# Antibody Fv variants against a Pseudomonadaceae helix-turn-helix transcriptional regulator

The target, a helix-turn-helix transcriptional regulator from Pseudomonadaceae: MHTTTSLQDLPRQATGLAQLMTFGEVCSLMRKSRSGLYKLMASDSTFPKPVKDGAARSSRAFFVASEIATYQDAKLAGRAAA

The starting Fv, numbered sequentially along each chain: VH: QVQLQESGPGLVKPSETLSLTCTVSGFSVSSYYNHWVRQAPGKGLEWLGVIDYEGDTHYNTPFTSRLTISVDTSKNQFSLKLSSVTAADTAVYYCARSEGTYFLHWGQGTLVTVSS VL: EIVLTQSPDFQSVTPKEKVTITCRASQSVYIFLHWYQQKPDQSPKLLIKHADTLLSGIPSRFSGSGSGTDFTLTINSLEAEDAATYYCQQTLSSPHTFGQGTKLEIK

Computed backbone of the complex, before any changes:
């Protein structure tokens, strides 16, 4: 299943499962610096992929809040198993 | 089995420092976020602060000048010190663990009374 | 700081009735809102994580909904054992604040 990377493909009236977070909000939630979050994204292929608001290179990237929550839960499950 | 257990004096005099320790088992104290939460008698839950994997802390605003949370990895413990206490600091104190999200594991709580 | 306001503060409820408790955040917490149950002399117990995800072992009569600023905990057919105080908590940002609580009693 390929993941969409366009805002136009997300539910436009989603009430929580499709809510979008900025890069800075994800940094705050994950308690990572901006460089720390970039490193995490580069080193962990399971980290949610950002969604862009357009095709341009300068388009801003956002993260789906529910995907971030799912990622955190998956890491908790991995720690419980270790 | 994951367990957290609070310990410390149940009675503290006004103006002194309240000191509590949470002993953890079933996990390493340095692998999780460790929180303190309190509850005054008949009142709601009040988050006090957290210490993370690297020993960095964040305190609830009213407590920033009085609260210290620290960790002792060799004893698998983390601790709370609250200075200059008054009767308003009388509460059940809980320690809790998170992975940066919700609090799934809590200690049983310990009542601390501030009274002369 | 994000303030969470619960409603009602207290409710006396007949068994088998549906109970609705609300939590309103002073600013969006997306889905990073969780519900706890606390019975007298016990620690809080997590019921629902991330607004609507029920924890394993929690009865299906409990459900959660909402996102952003408005959240609801529902008990669809109240049982006597559900008499407790319920708290919402946000974990989007520090401080990780709790609502003031909602106490449910059985009539």
């Amino acid at each position: 299943m390929h993941t969409t990377t366009s805002l136009q493909d997300l539910p436009r009236q989603a009430t929580g499962l499709a809510q979008l977070m900025t890069f800075g909000e994800v940094c705050s939630l994950m308690r990572k610096s901006r460089s720390g979050l970039y490193k995490l994204m580069a080193s962990d292929s399971t980290f949610p992929k950002p969604v862009k608001d357009g095709a341009a290179r300068s388009s801003r990237a956002f993260f789906v809040a529910s995907e971030i929550a799912t990622y955190q839960d998956a890491k908790l499950a991995g720690r419980a198993a270790a | 089995q994951v367990q957290l257990q609070e310990s410390g004096p149940g009675l503290v005099k006004p103006s002194e420092t309240l000191s509590l320790t949470c002993t953890v088992s079933g996990f390493s104290v340095s692998s999780y976020y460790n929180h303190w939460v309190r509850q005054a008698p008949g009142k709601g839950l009040e988050w006090l602060g957290v210490i993370d994997y690297e020993g960095d802390t964040h305190y609830n605003t009213p407590f920033t000048s009085r609260l210290t949370i620290s960790v002792d990895t060799s004893k698998n413990q983390f601790s709370l010190k609250l200075s200059s206490v008054t009767a308003a600091d009388t509460a059940v104190y809980y320690c809790a663990r998170s992975e940066g999200t919700y609090f799934l594991h809590w200690g049983q709580g310990t009542l601390v009374t501030v009274s002369s | 700081e994000i303030v969470l306001t619960q409603s009602p503060d207290f409710q006396s409820v007949t068994p088998k009735e549906k109970v609705t408790i609300t939590c309103r955040a002073s600013q969006s917490v997306y889905i990073f809102l969780h519900w706890y149950q606390q019975k007298p002399d016990q620690s809080p117990k997590l019921l629902i994580k991330h607004a609507d995800t029920l924890l394993s072992g929690i009865p299906s009569r409990f459900s959660g909904s909402g996102s952003g600023t408005d959240f609801t905990l529902t008990i669809n057919s109240l049982e006597a054992e559900d008499a407790a105080t319920y708290y919402c908590q946000q974990t989007l940002s520090s401080p990780h604040t709790f609502g003031q609580g909602t106490k449910l009693e059985i009539k």

All structures and binding effects described here were computed, not measured.

## The CDR2 loops and heavy-chain position 32

With heavy-chain p.Asp52Tyr/light-chain p.Leu92Tyr, predicted binding was far weaker than for the starting design. Heavy-chain Asp52 (CDR-H2) had grazed target Arg31, and light-chain Leu92 (CDR-L3) had brushed target Met21 and Leu29. The mutant could not be placed reliably, so crowding by the larger rings was only a guess. The start remained the incumbent.

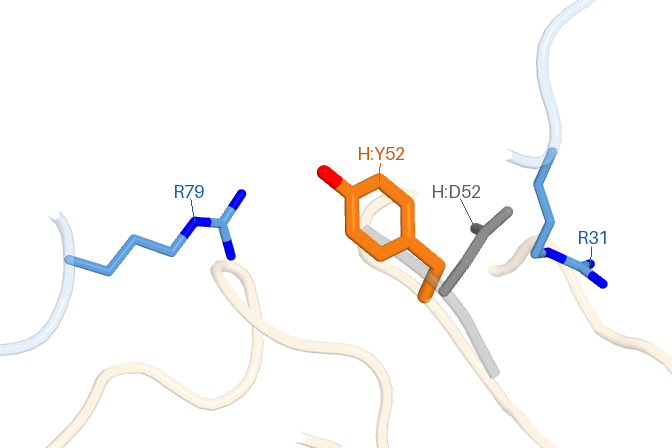
Heavy-chain p.Asp52Tyr overlaid on the earlier pose near target Arg31 and Arg79, with the old side chain gray, the new one orange and target residues blue. Each close-up shows one of several predicted models, with close polar atoms joined by dashes; the text goes by what most predictions agree on, which may be fewer bonds.

Light-chain p.Asp52Ser left predicted binding essentially unchanged. Neither side chain at this CDR-L2 position made lasting contact with the target, which probably explained why the charge was dispensable. The edit was not kept.

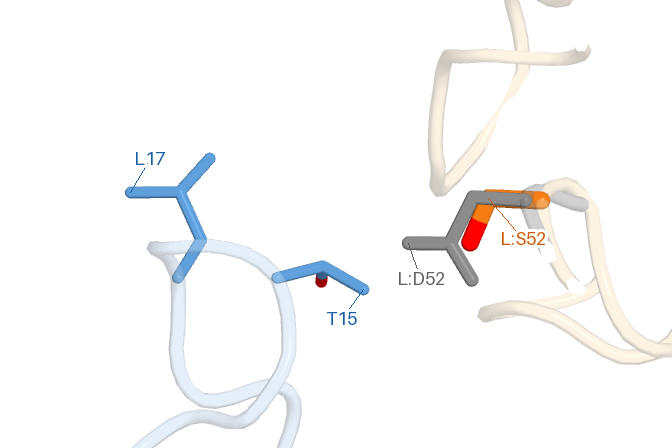
Light-chain p.Asp52Ser, with target Thr15 and Leu17.

Heavy-chain p.Tyr32Glu/p.Arg97Pro sharply lowered predicted affinity and was dropped. Tyr32 in CDR-H1 had rested against target Arg79, whereas Arg97 in CDR-H3 had no regular partner on the target. No dependable complex emerged. Proline may have distorted the base of CDR-H3, but the edits were not separated.

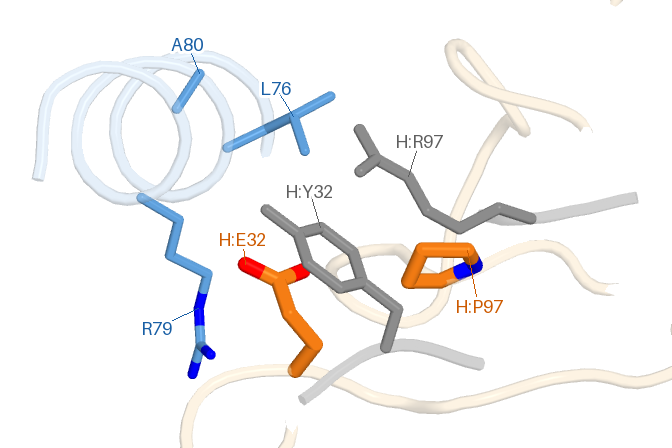
Heavy-chain p.Tyr32Glu/p.Arg97Pro, with target Leu76, Arg79 and Ala80.

The heavy-chain p.Tyr32Gln/light-chain p.Ser28Thr mutant roughly matched the incumbent in silico and did not replace it. Heavy-chain Gln32 only skimmed target Leu76 and Ala80, and the heavy chain lost its hold on target Arg79 and its packing against Leu76. In CDR-L1, position 28 traded a faint contact with target Gln19 for one with Glu25, while light-chain Ile31 and Leu92 settled against target Ala65 and Leu29, respectively. Either these gains compensated or the lost contacts had been worth little.

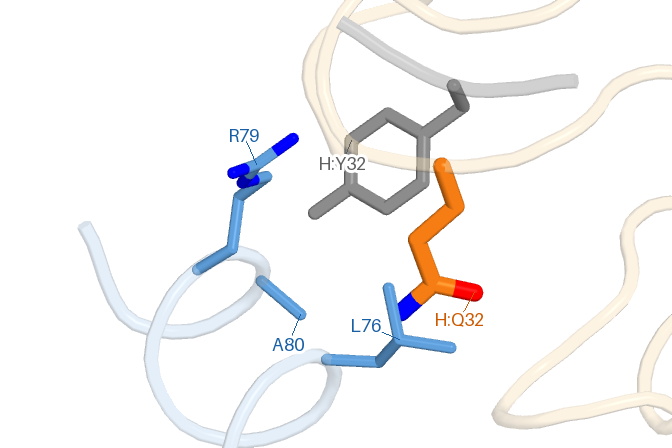
Heavy-chain p.Tyr32Gln, with target Leu76, Arg79 and Ala80.

## CDR-L1 and the surface around target Met21

Predicted binding was greatly reduced by heavy-chain p.Tyr53Asp/light-chain p.Phe32Val, and the incumbent stood. Heavy-chain Tyr53 (CDR-H2) had scarcely reached target Arg79, but light-chain Phe32 (CDR-L1) had covered a hydrophobic patch of target Met21, Leu29, Ile68 and Ala69. Valine was plausibly too short to span it, although the paired edit and an uncertain binding mode left the cause open.

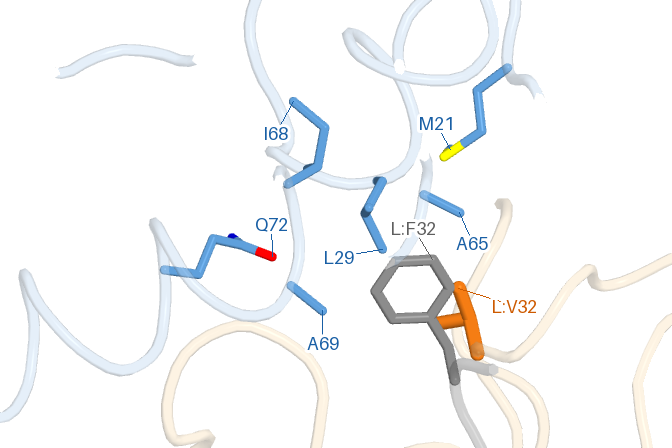
Light-chain p.Phe32Val, with target Met21, Leu29, Ile68 and Ala69.

Light-chain p.Tyr30His made predicted binding far stronger, and this mutant became the incumbent. The CDR-L1 tyrosine had lain across the target's Gln19–Met21 strand and helical residues Glu25 and Ala65, hydrogen-bonding to Glu25. Histidine kept that bond and added others to target Gln19 and the Leu20 backbone. Elsewhere, heavy-chain packing shifted from target Leu76 to Leu29 and Asp73, and light-chain Ile31 met target Ala65. The smaller side chain may simply have fitted better beside the strand, whatever the new bonds contributed.

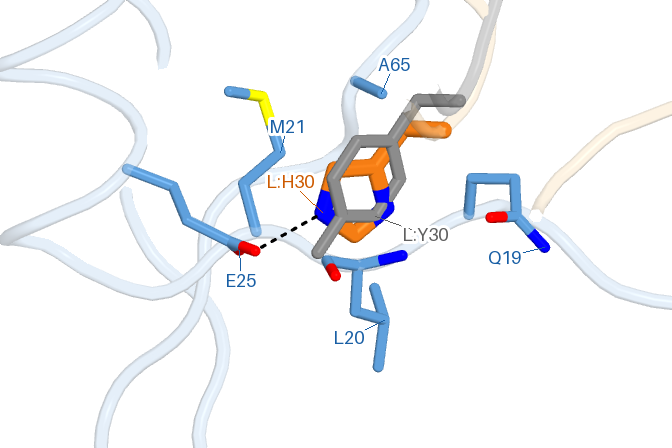
Light-chain p.Tyr30His, with target Gln19, Leu20, Met21 and Glu25.

For light-chain p.Phe32Leu, predicted affinity was much lower, so phenylalanine stayed. Its ring had contacted target Met21, Leu29, Ala65 and Ala69, and the leucine mutant found no convincing orientation. As a lone edit, this suggested that hydrophobicity was insufficient and that the patch favored a broad, flat ring, consistent with the valine result.

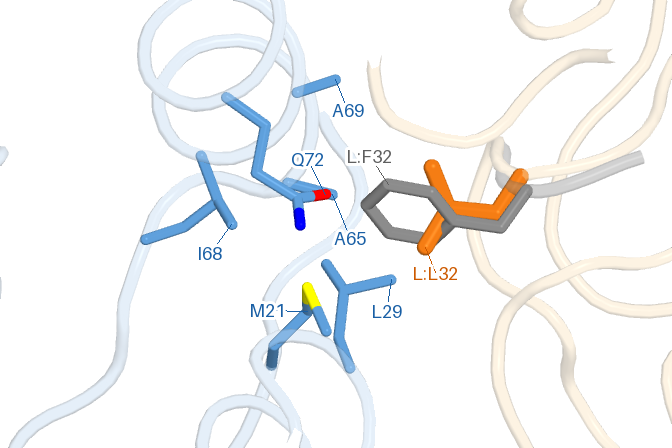
Light-chain p.Phe32Leu, with target Met21, Leu29, Ala65 and Ala69.

Heavy-chain p.Gly100Lys/light-chain p.His30Tyr badly underperformed in silico and was discarded. Restoring tyrosine undid the earlier gain at the target strand, while lysine added bulk and charge where the CDR-H3 glycine had just reached target Asp73 and Leu76. The complex could no longer be modelled with confidence. Because it could be with tyrosine in the starting design, lysine may have added its own penalty.

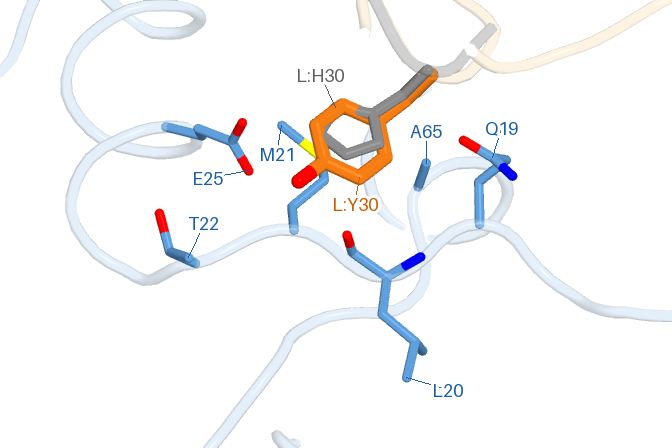
Light-chain p.His30Tyr overlaid on the earlier pose, with target Gln19, Leu20, Met21 and Glu25.

## The CDR3 loops and the region of target Arg31

Heavy-chain p.Tyr33Ser/p.Thr101Ser improved predicted binding, and both edits were carried forward. In CDR-H1, Ser33 hydrogen-bonded to target Arg31, against which the tyrosine had leaned. In CDR-H3, Ser101 loosened the threonine's contact with target Leu29. Heavy-chain Glu54 gained a salt bridge to target Lys32, and light-chain Leu92 formed a backbone-to-backbone hydrogen bond with target Leu29. Smaller side chains perhaps let the target's basic loop settle closer, though neither edit could be credited alone.

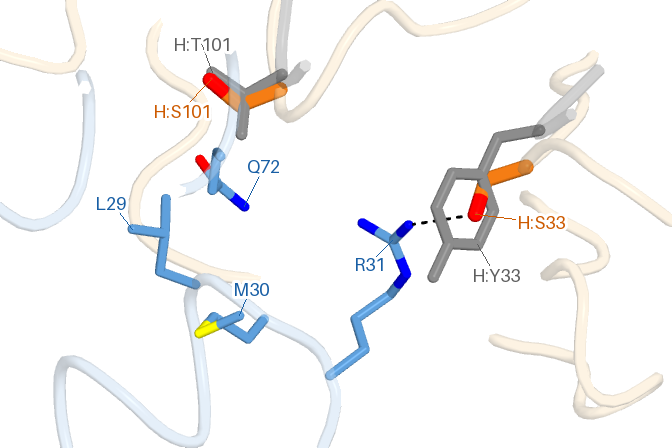
Heavy-chain p.Tyr33Ser/p.Thr101Ser, with target Leu29, Met30, Arg31 and Gln72.

Predicted binding was weaker with heavy-chain p.Glu99Tyr, which was set aside. The CDR-H3 glutamate had made only glancing contact with target Asp73 and Leu76. Tyrosine lay against that leucine, but heavy-chain His58 came away from target Arg31. The added packing may have come at the expense of the fit at the basic loop.

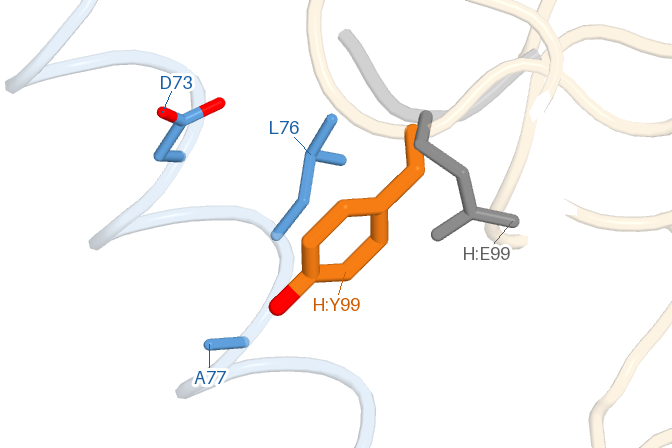
Heavy-chain p.Glu99Tyr, with target Asp73, Leu76 and Ala77.

Light-chain p.His30Met/p.Thr91Ile gave far lower predicted affinity and was not retained. Methionine still touched target Gln19 and Met21 but lacked histidine's hydrogen bonds, while position 91 in CDR-L3 stayed at the fringe of target Leu29. The bonds from heavy-chain Ser33 to target Arg31 and from light-chain Leu92 to target Leu29 also disappeared. New contacts, from heavy-chain Tyr32 to target Arg79 and light-chain His96 to target Arg31, evidently did not compensate. Either the flexible methionine or the bulkier isoleucine could have been responsible.

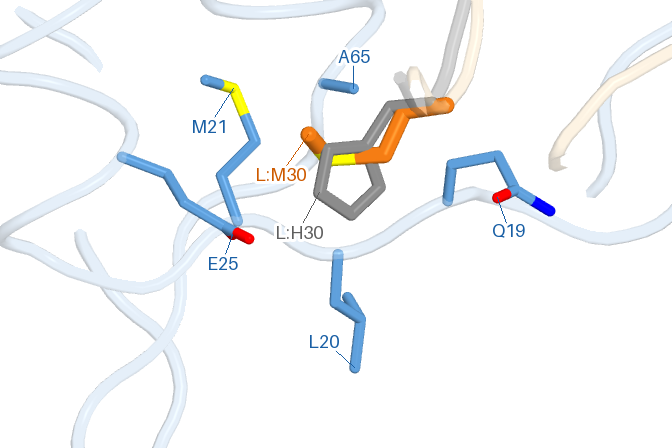
Light-chain p.His30Met, with target Gln19, Leu20, Met21 and Glu25.

The heavy-chain p.Phe103Leu/light-chain p.His96Asp mutant outperformed the incumbent in silico and took its place. In CDR-L3, aspartate turned a marginal contact with target Arg31 into a salt bridge. That arginine also came to rest on heavy-chain Val50 and gave up its bond to heavy-chain Ser33. Charge pairing was the likeliest explanation, since neither residue at CDR-H3 position 103 consistently touched the target, but an indirect contribution from leucine could not be excluded.

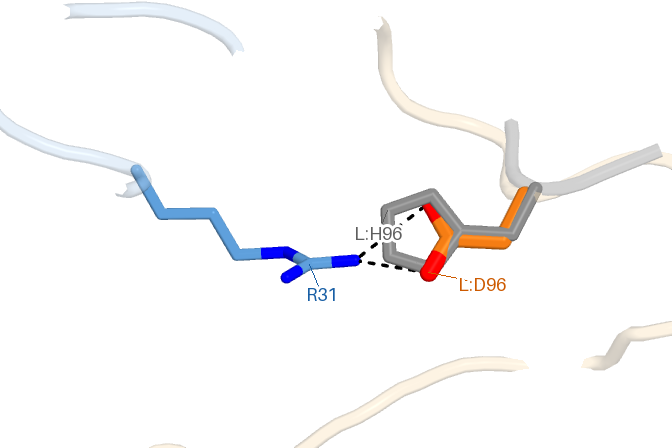
Light-chain p.His96Asp, with target Arg31.

Heavy-chain p.Tyr32Val/p.Gly100Leu reduced predicted binding, leaving the incumbent in place. Valine lost the tyrosine's slight contacts with target Leu76 and Ala80. Leucine pressed against target Gln72 and Lys75, with a backbone hydrogen bond to the glutamine, and other packing appeared at target Ile68 and Leu76. However, heavy-chain Tyr102 no longer packed against target Asp73. As with lysine, a large side chain in place of glycine may have disturbed CDR-H3, though neither was tested alone.

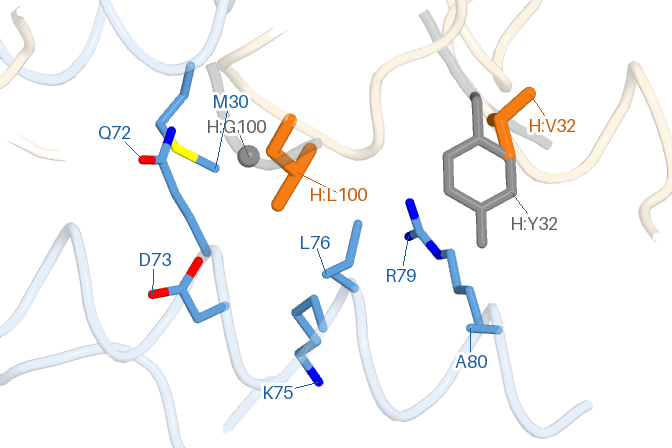
Heavy-chain p.Tyr32Val/p.Gly100Leu, with target Gln72, Asp73, Lys75, Leu76 and Ala80.

## Heavy-chain position 58 and the light-chain loops

With heavy-chain p.His58Glu, predicted affinity stayed about the same, and the edit was not adopted. The CDR-H2 glutamate preserved histidine's packing against target Arg31 and added a salt bridge. Because light-chain Asp96 already paired with that arginine, another carboxylate may only have repaid the cost of shedding its water.

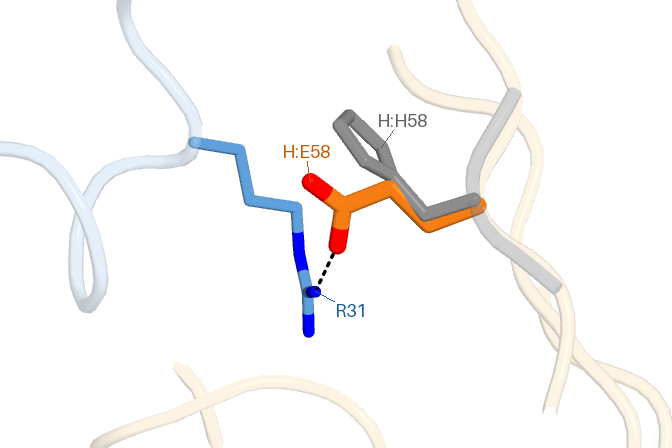
Heavy-chain p.His58Glu, with target Arg31.

Heavy-chain p.His58Asp/light-chain p.Leu92Ile made no appreciable difference to predicted binding, so the incumbent remained. The aspartate formed a salt bridge with target Arg31, but the bridge from heavy-chain Glu54 to target Lys32 was lost, possibly an even trade. Isoleucine retained the hydrogen bond to target Leu29, which involved only backbone atoms.

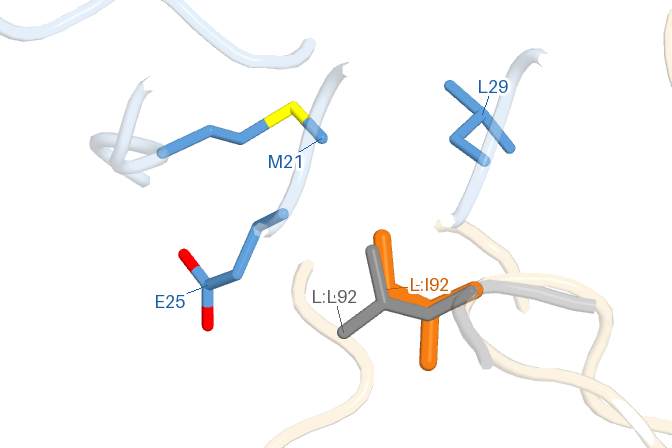
Light-chain p.Leu92Ile, with target Met21, Glu25 and Leu29.

Light-chain p.His30Leu left predicted binding roughly unchanged and was not kept. Leucine held the packing against target Gln19 and Met21 while giving up the hydrogen bonds to target Gln19 and Glu25. Those bonds therefore seemed dispensable in this background. A compact shape better explained why histidine had beaten tyrosine yet tied with leucine.

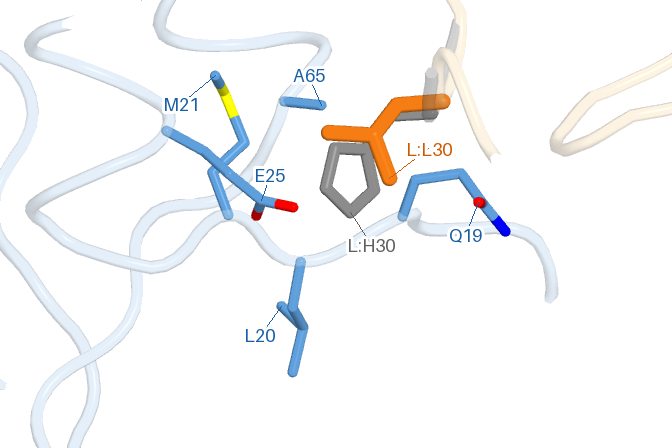
Light-chain p.His30Leu, with target Gln19, Leu20, Met21 and Glu25.

## The whole interface

The best design combined heavy-chain p.Tyr33Ser/p.Thr101Ser/p.Phe103Leu with light-chain p.Tyr30His/p.His96Asp. Its interface was modelled with confidence, and its predicted binding was far stronger than that of the start.

Its sequence: VH: QVQLQESGPGLVKPSETLSLTCTVSGFSVSSYSNHWVRQAPGKGLEWLGVIDYEGDTHYNTPFTSRLTISVDTSKNQFSLKLSSVTAADTAVYYCARSEGSYLLHWGQGTLVTVSS VL: EIVLTQSPDFQSVTPKEKVTITCRASQSVHIFLHWYQQKPDQSPKLLIKHADTLLSGIPSRFSGSGSGTDFTLTINSLEAEDAATYYCQQTLSSPDTFGQGTKLEIK

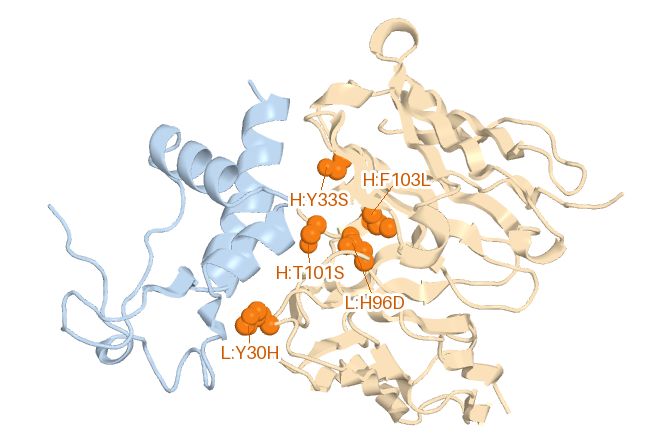
The whole final complex, with the target pale blue, the binder pale orange and side chains that differ from the start as orange spheres.

Around target Met21, the predictions favored an aromatic ring at light-chain position 32 and a compact histidine or leucine at light-chain position 30. At the target's basic loop, they favored designs with light-chain Asp96 facing target Arg31, heavy-chain Glu54 facing target Lys32, and small serines at heavy-chain positions 33 and 101. Heavy-chain Val50 and His58 lay against the arginine, and the backbone of light-chain Leu92 held target Leu29. Light-chain Lys49 and heavy-chain Tyr102 supplied polar partners for target Asp73, although neither was varied.

The predictions argued against leucine at light-chain position 32 and tyrosine at light-chain position 30 or heavy-chain position 99. Paired edits cautioned, less firmly, against proline at heavy-chain position 97 and extra bulk at heavy-chain position 100. Neither another acid beside target Arg31 nor more packing around target Leu76 brought a predicted gain.